Side-chain requirements of a minibinder against a bacterial NTP pyrophosphohydrolase

A tyrosine in a loop of the target, a bacterial NTP pyrophosphohydrolase, marks one edge of the site studied here. From it the chain passes through a proline-containing stretch into a helix bearing isoleucines and glutamates. All structures and outcomes below come from computation, and no affinity has been measured.

Target sequence: MEENYIKRIRSLVGNEYIMVNATAVVIVNDSGEVLLEKRSDNNLWGLPGGLMELNETIKEAAIREVKEETNLDVCLTRFIGVFSNPFMRWKELDYAKVFTFAFTAKVIGGELKINDHESLEMKYFAYEELPPLHSIDTIEIIEQYYNFNKIMIEGEIYDG

Starting binder sequence: MKAGERLVRLIEEEAKKNPRIARVLKNVLTYAEVQAASEPDEEPREEEFERALDFAERWVKRLR

Here is the predicted structure of the unmutated complex.
């Protein structure tokens, strides 16, 4: 089995500043609380999601990441927007410009459980009681979801 | 004044007028503190506070 795309790129270019794509998914319960996962690398909270692989669409990546991390089966319901972080660092010596494609989703199956080693805890939080978040783009995605009903592209509202 | 101190002052000002905005900015400050963190005997990465302040100022305008 080949290494995943990011591991392969890092094996070729080392610590060079690279560009990568990721997904993030806003899942809310009937009370409007958002599902977050506590990250093992910095103990801050983030949305389910992760880096894309070459052989999948953006939507496929979003659904796959949710399943892998949370064991939930979801269908995507709305595109929130594109969010960027030009200097994200998430492992020793790893840094990249990250474009994140964010969606809302509805749970259609599965039972919530921690499925990977990168997550310490998963919990639904009320918007008014959000915990410390791991990145500015995660903050933007959540605020866009709760406060605006328009697509956002890198800090600008897209009004099509 | 350093960007981190300016961000704290912005949070304090918003807390009086718009507690919801202040809560968002506190999360931004926490992010900046984590991103600025370095080895115990190294200086914090000031550029992370500068980025956080820039984001905070733009976001406050959108939320008002």
């Amino acid at each position: 089995m080949e290494e995943n795309y990011i591991k392969r790129i890092r094996s070729l270019v080392g610590n060079e500043y690279i560009m990568v794509n990721a997904t993030a998914v806003v899942i809310v319960n009937d009370s409007g609380e958002v599902l977050l996962e506590k990250r093992s690398d910095n103990n801050l909270w983030g949305l389910p999601g992760g880096l894309m692989e070459l052989n999948e669409t953006i939507k496929e990546a979003a659904i796959r990441e949710v399943k892998e991390e949370t064991n939930l089966d979801v269908c995507l319901t709305r595109f929130i927007g594109v969010f960027s972080n030009p200097f994200m660092r998430w492992k020793e010596l790893d840094y990249a410009k990250v474009f994140t494609f964010a969606f809302t989703a509805k749970v259609i199956g599965g039972e919530l459980k921690i499925n990977d080693h990168e997550s310490l805890e998963m919990k639904y939080f009320a918007y008014e009681e959000l915990p410390p978040l791991h990145s500015i783009d995660t903050i933007e995605i959540i605020e866009q979801y709760y406060n605006f009903n328009k697509i956002m592209i890198e800090g600008e509202i897209y009004d099509g | 004044m350093k960007a981190g101190e300016r961000l704290v002052r912005l949070i304090e000002e918003e807390a009086k007028k718009n507690p919801r905005i202040a809560r968002v900015l506190k999360n931004v400050l926490t992010y900046a503190e984590v991103q600025a963190a370095s080895e115990p005997d190294e200086e914090p990465r000031e550029e992370e506070f500068e980025r956080a302040l820039d984001f905070a100022e733009r976001w406050v305008k959108r939320l008002r």

The 64-residue binder meets the site with its second and third helices. The second carries Arg20, Arg23, Val24, Asn27 and Tyr31, and the third carries Phe55, Trp59, Arg62 and Leu63. Substitutions always concern the binder, whereas residues numbered above 64, along with Leu44, belong to the target. Each variant is made from, and compared with, the best design so far, called the incumbent.

1. For the Asn27 to Tyr variant, predicted affinity falls relative to the starting design. Asn27 hydrogen-bonds to the target backbone at Pro131 and Leu133 and lies against Pro132, Leu133 and Ile139. With tyrosine the binder has no reliable placement, which suggests that a large ring cannot take over from an amide so close to this loop. The starting design stays.

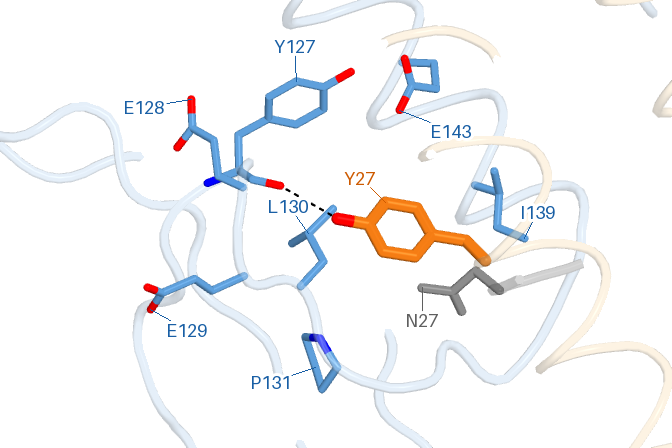
Asn27 to Tyr near target Leu130, Pro131 and Ile139, with the old side chain gray, the new one orange and target residues blue. The close-ups each come from a single predicted structure, whose polar contacts are dashed; a bond that most other predictions lack is treated as absent in the text.

2. Tyr31 to Gly probably makes no difference to predicted binding, and is not retained. The ring in the second helix rests on His134, Ser135 and Ile136, which glycine only grazes. New contacts elsewhere, including binder Gln35 with Asn85 and binder Ala52 with Ile136, may compensate for the missing ring.

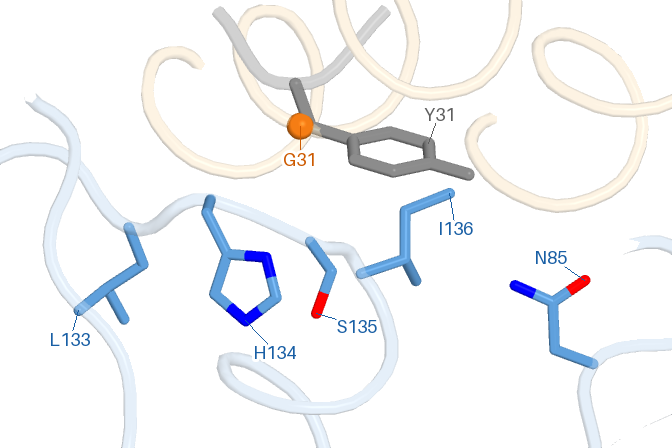
Tyr31 to Gly beside target His134, Ser135 and Ile136.

3. Compared with the incumbent, the binder carrying Val24 to Leu and Asn27 to Gln shows a gain in predicted affinity. Leucine keeps valine's packing on Glu143, and glutamine keeps the backbone hydrogen bonds to Pro131 and Leu133. In the third helix, Trp59 gains a hydrogen bond to Glu140, and Arg62 exchanges Gln144 for the backbone of Gly155. The longer side chains may seat the binder better, although this variant cannot separate their effects. Both are carried forward.

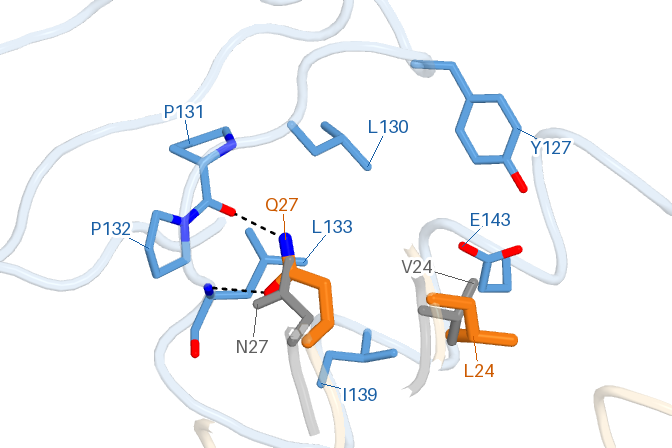
Asn27 to Gln and Val24 to Leu, with target Pro131, Leu133, Ile139 and Glu143.

4. The overall prediction for Leu24 to Tyr, Gln27 to Ala, Phe55 to Leu and Leu63 to Phe is much poorer binding. No dependable complex emerges. Alanine cannot make the side-chain hydrogen bonds of Gln27, and the ring of Phe55, which covered Ile136, Ile139 and Glu140, is gone. New rings also replace the leucines beside Glu143 and Asn147. Any of these could be responsible, and all are discarded.

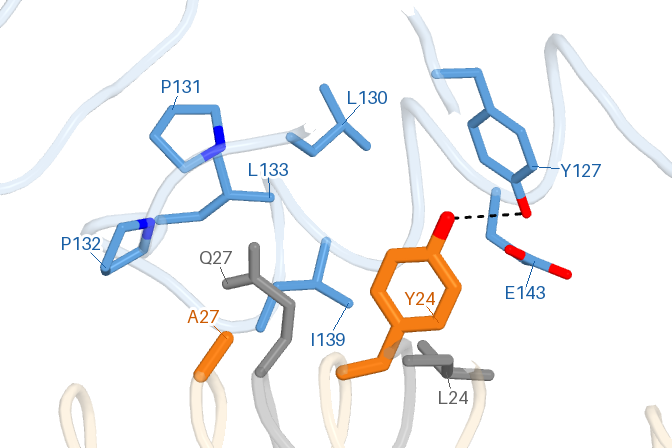
Gln27 to Ala and Leu24 to Tyr, with target Pro131, Leu133, Ile139 and Glu143.

5. For the Gln27 to Glu variant, predicted affinity drops steeply, and the model cannot place the binder with confidence. Glutamate has nearly the shape of glutamine, but is charged and cannot donate hydrogen bonds. The likely inference is that the backbone around Pro131 and Leu133 needs a donor and tolerates a carboxylate poorly. Gln27 stays.

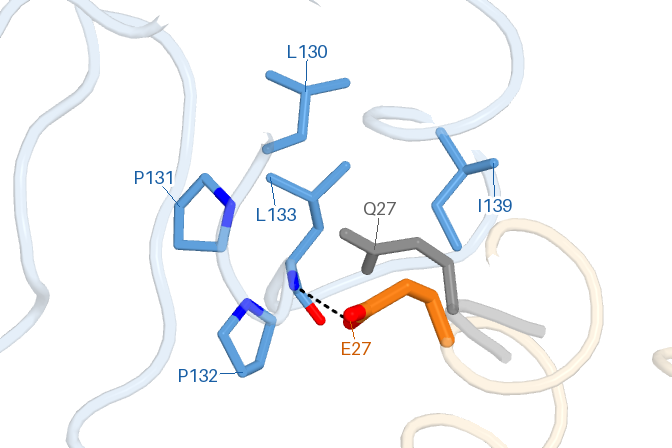
Gln27 to Glu beside target Pro131, Pro132 and Leu133.

6. Leu63 to Ala probably impairs predicted binding, and is set aside. Leucine, near the end of the third helix, touches Asn147, whereas alanine makes no lasting contact. Binder Arg58 also loses its salt bridge with Glu140, and Trp59 loses Met152, although Arg20 gains a salt bridge with Glu143. The leucine may help position its neighbours.

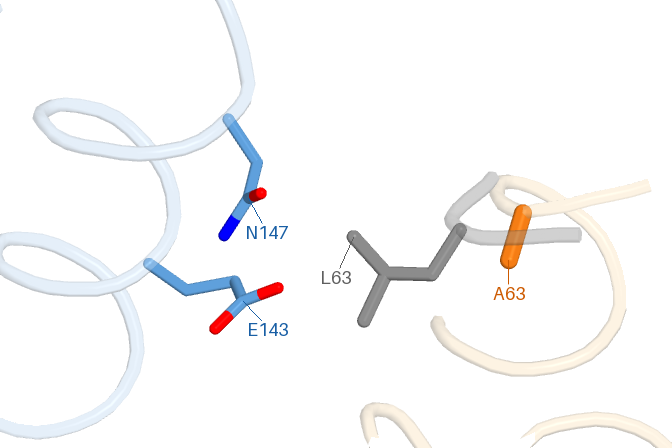
Leu63 to Ala near target Glu143 and Asn147.

7. Against the incumbent, the binder carrying Trp59 to Ile shows a loss of predicted affinity. The indole hydrogen-bonds to Glu140 and spreads across Glu143, Gln144, Phe148 and Met152. Isoleucine holds none of these, presumably because it is too short, and the Arg58 salt bridge and the Arg62 bond to Gly155 also disappear. Trp59 stays.

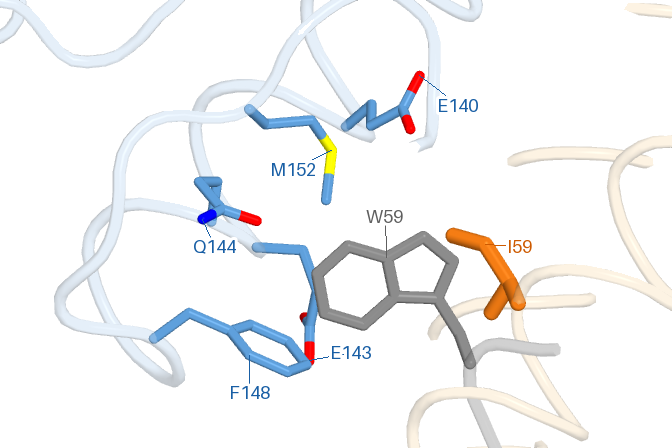
Trp59 to Ile facing target Glu140, Glu143, Phe148 and Met152.

8. The net result for Gln27 to His is much weaker predicted binding. Histidine touches only Leu130, giving up the backbone hydrogen bonds and the packing on Pro132, Leu133 and Ile139. Although imidazole can donate a hydrogen bond, its rigid ring apparently cannot present it as an amide does. The incumbent is unchanged.

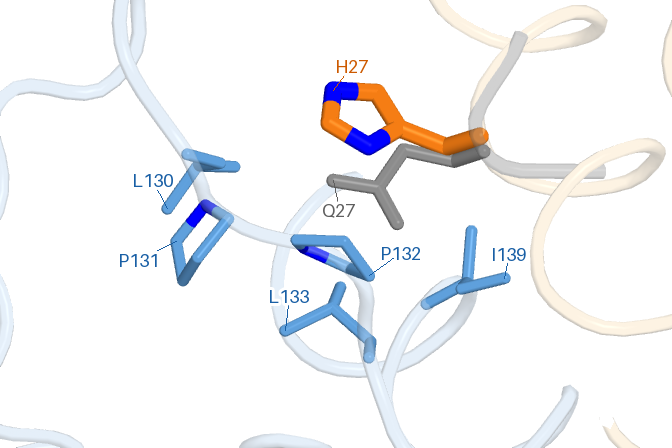
Gln27 to His beside target Leu130, Pro131 and Leu133.

9. For the Arg62 to Leu variant, predicted affinity rises. Leucine preserves the packing on Phe148, and binder Arg58 takes over the hydrogen bond to the Gly155 backbone. In this background, a nonpolar side chain may suit the phenylalanine while a neighbour supplies the polar contact. Leu62 joins the incumbent.

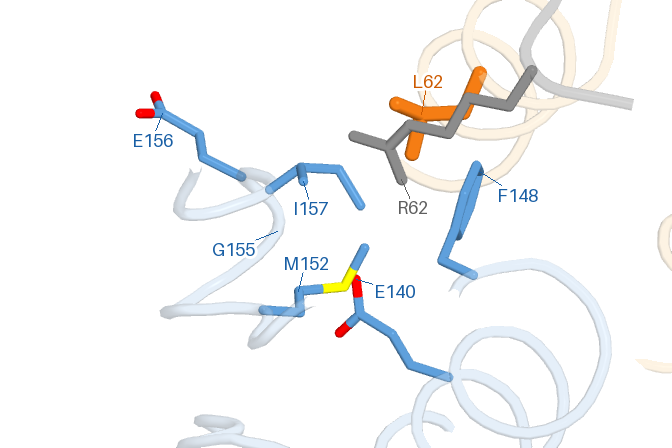
Arg62 to Leu near target Phe148, Met152 and Gly155.

10. Ile11 to Val, Arg23 to Val, Gln27 to Asn and Trp59 to Met together probably leave predicted binding level. The binder shifts on the target: Asn27 bonds to Glu143 instead of the loop backbone, Val23 lies on Tyr127 and Glu128, and Met59 keeps only Phe148 and Met152. Position 11, in the first helix, makes no persistent contact either way. The new placement may offset the losses, but the variant is not adopted.

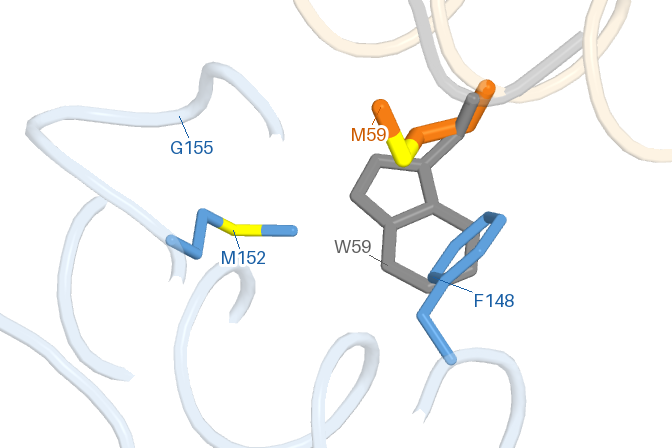
Trp59 to Met near target Phe148, Met152 and Gly155, with the old binder superposed on the new pose.

11. Relative to the incumbent, the binder carrying Arg23 to Val and Val34 to His shows a large loss of predicted affinity. Position 23 moves from Glu128 to Tyr127, while histidine, further along the second helix, keeps valine's contact with the target's Leu44. Such modest contact changes do not explain the size of the loss. The pair is rejected.

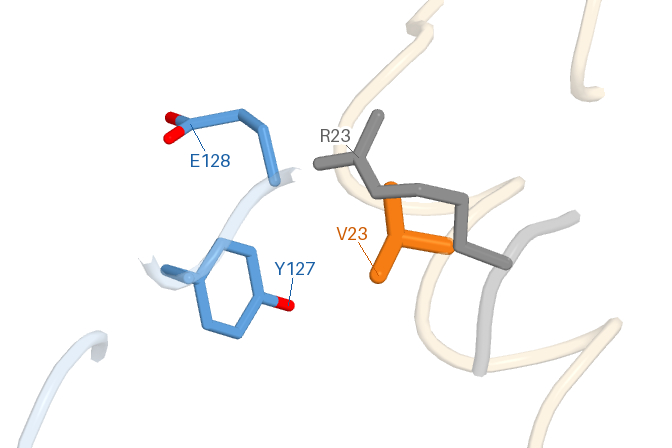
Arg23 to Val beside target Tyr127 and Glu128.

12. The outcome for Gln27 to Asn is poorer predicted binding. Asparagine still bonds to the backbone of Pro131 and Leu133, but no longer packs on Pro132 or Ile139. This single substitution favors glutamine in the present background, probably because its extra methylene adds packing to the same hydrogen bonds. Gln27 is kept.

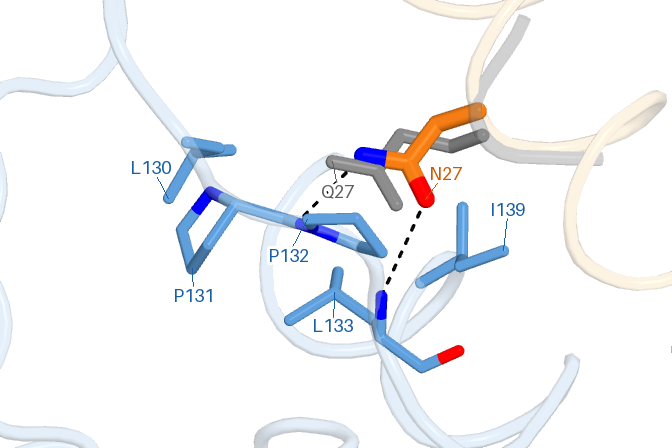
Gln27 to Asn with target Pro131, Pro132, Leu133 and Ile139.

13. For the variant with Arg20 to Gln, Val28 to Tyr, Leu62 to Ile and Leu63 to Ile, predicted affinity falls sharply. Gln20 retains Tyr127 and Asn147, Tyr28 adds packing on Ile136 and Ile139, and both new isoleucines touch Phe148. However, position 63 loses Asn147, Phe55 loses Ile139, and Arg58 loses its bond to Gly155. The new ring may displace Phe55, but no substitution can be singled out, and none is kept.

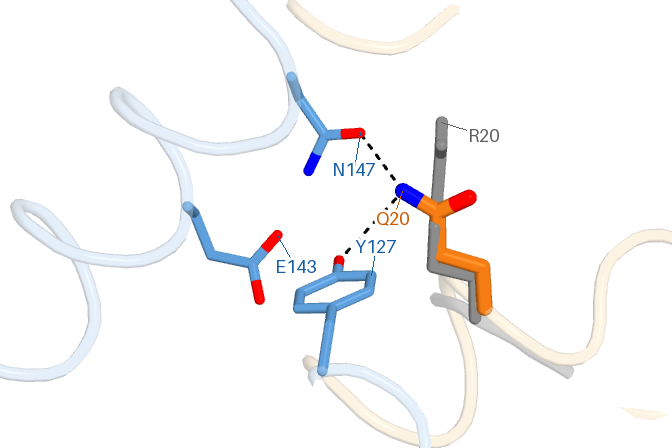
Arg20 to Gln near target Tyr127, Glu143 and Asn147.

14. Leu24 to Asp with Arg58 to Lys probably causes a severe impairment of predicted binding. No credible pose is found. Aspartate puts a negative charge where leucine lay against Glu143, and lysine may not reproduce arginine's simultaneous hold on Glu140 and the Gly155 backbone. Repulsion is plausible but is not tested separately. The incumbent stands.

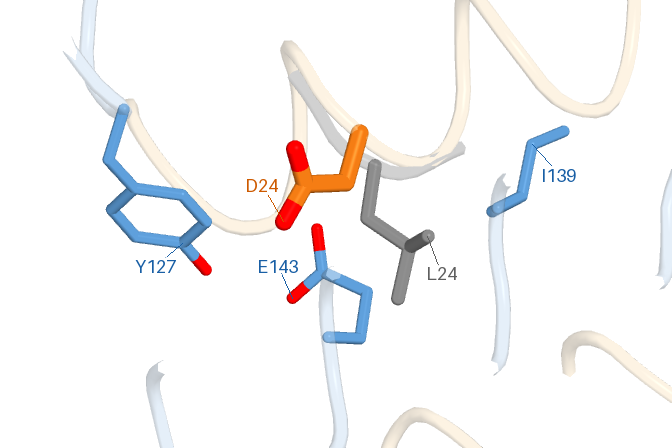
Leu24 to Asp near target Tyr127, Ile139 and Glu143, with the variant superposed on the earlier design's pose.

15. Compared with the incumbent, the binder carrying only Arg23 to Val shows a large loss of predicted affinity. Arginine lies against Glu128, whereas valine here has no stable partner. Losing a long cation beside an acidic residue may matter in this background, and could account for variant 11 as well. Arg23 stays.

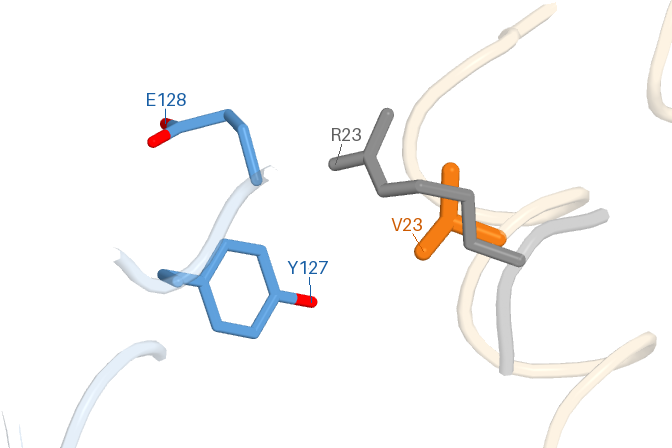
Arg23 to Val with target Tyr127 and Glu128.

16. The prediction for Trp59 to Met alone is much poorer binding. Methionine reaches Glu143 and Phe148, but loses the hydrogen bond to Glu140 and the packing on Gln144 and Met152. With the rest of this incumbent unchanged, a slender chain seems unable to replace the indole, which is retained.

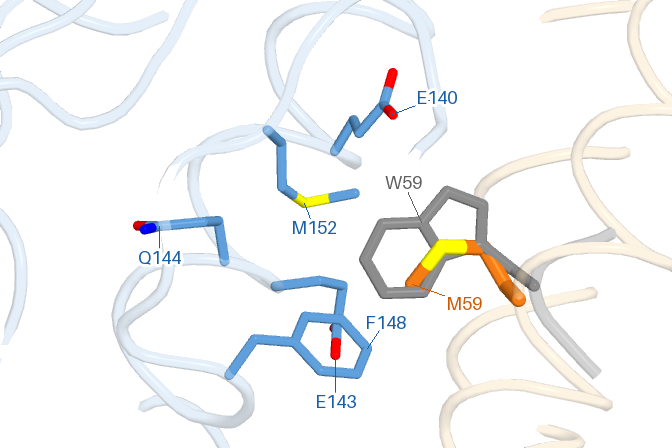
Trp59 to Met facing target Glu140, Glu143, Gln144 and Phe148.

17. For the variant combining Arg23 to Val, Val34 to His, Trp59 to Met and Leu62 to Arg, predicted affinity rises. Val23 rests on Tyr127, His34 on the target's Leu44, and Met59 on Ile139 and Glu143. Arg62 now forms salt bridges with Glu140 and Glu143, bonds to the Gly155 backbone, and packs on Phe148 and Met152. Binder Arg45 also loses its unfavorable proximity to Arg89.

Val23 and Met59 each lower predicted affinity sharply alone, and Arg62 earlier gave way to leucine, so the effects are not additive. Removing the indole may open a path for arginine to the glutamates, although that pairing is not isolated. All four substitutions are carried forward.

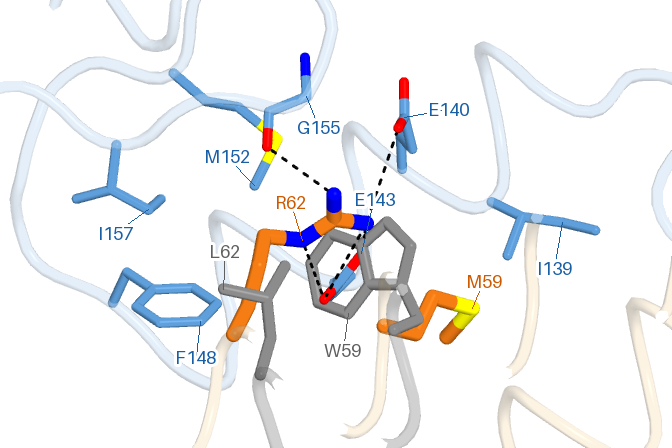
Leu62 to Arg and Trp59 to Met, with target Ile139, Glu140, Glu143, Phe148 and Gly155.

18. Ile11 to Val with Ile21 to Tyr probably has no net effect on predicted binding. Position 11 remains out of steady contact. Where Ile21 only brushed the target from the second helix, tyrosine bonds to Glu143 and packs on Asn147. Losing binder Glu39's salt bridge with Arg89 and Met59's contact with Ile139 may cancel this benefit. The incumbent stays.

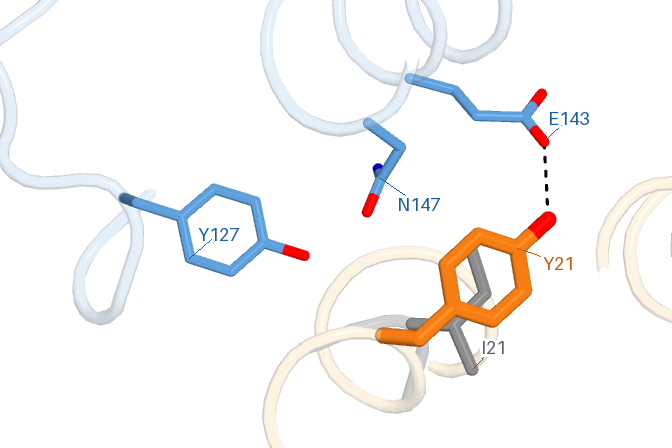
Ile21 to Tyr near target Tyr127, Glu143 and Asn147.

19. Against the incumbent, the binder carrying Tyr31 to Trp, Arg51 to Tyr, Arg62 to Gln and Leu63 to Glu shows a large loss of predicted affinity. Trp31 loses Phe87 and His134, while Tyr51 in the third helix gains Asn85, Pro86 and Ile136. Gln62 keeps only Phe148, which Glu63 scarcely reaches. The lost salt bridges to Glu140 and Glu143 are a plausible cause, but cannot be separated from the other changes. The variant is rejected.

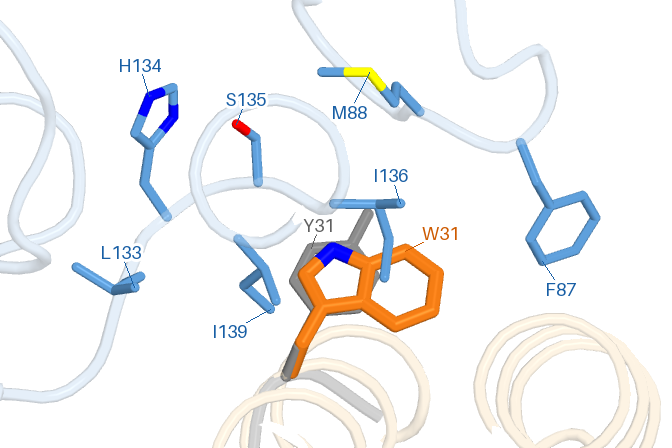
Tyr31 to Trp near target Phe87, His134, Ser135 and Ile136.

The best design overall is variant 17, which has a confidently modelled interface and is predicted to bind far better than the start. It differs from the start by Arg23 to Val, Val24 to Leu, Asn27 to Gln, Val34 to His and Trp59 to Met.

Final binder sequence: MKAGERLVRLIEEEAKKNPRIAVLLKQVLTYAEHQAASEPDEEPREEEFERALDFAERMVKRLR

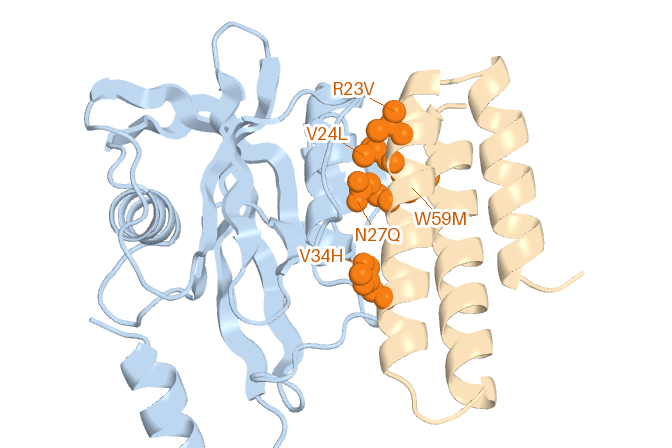
The final complex, with the target pale blue, the binder pale orange and the side chains that differ from the start as orange spheres.

The predictions favor, most clearly, a neutral amide at binder position 27 that bonds to the target backbone around Pro131 and Leu133. Glutamine is preferred to asparagine, and rings or an acid should be avoided. Around it, the favored design places Leu24 against Tyr127 and Glu143, and Phe55 over Phe87 and Ile136, although neither is tested alone. Leucine is preferred to alanine at 63, whereas the ring at 31 appears dispensable in the starting background.

Along the target's acidic helix and Phe148, the predictions support either Trp59 with Leu62, backed by Arg23 and Arg58, or, better, Met59 with Arg62, accompanied by Val23 and His34. These are best treated as sets, since introducing Val23 or Met59 alone is strongly disfavored. Added acids near Glu140 and Glu143 also warrant caution, as they appear only in variants with much weaker predicted binding.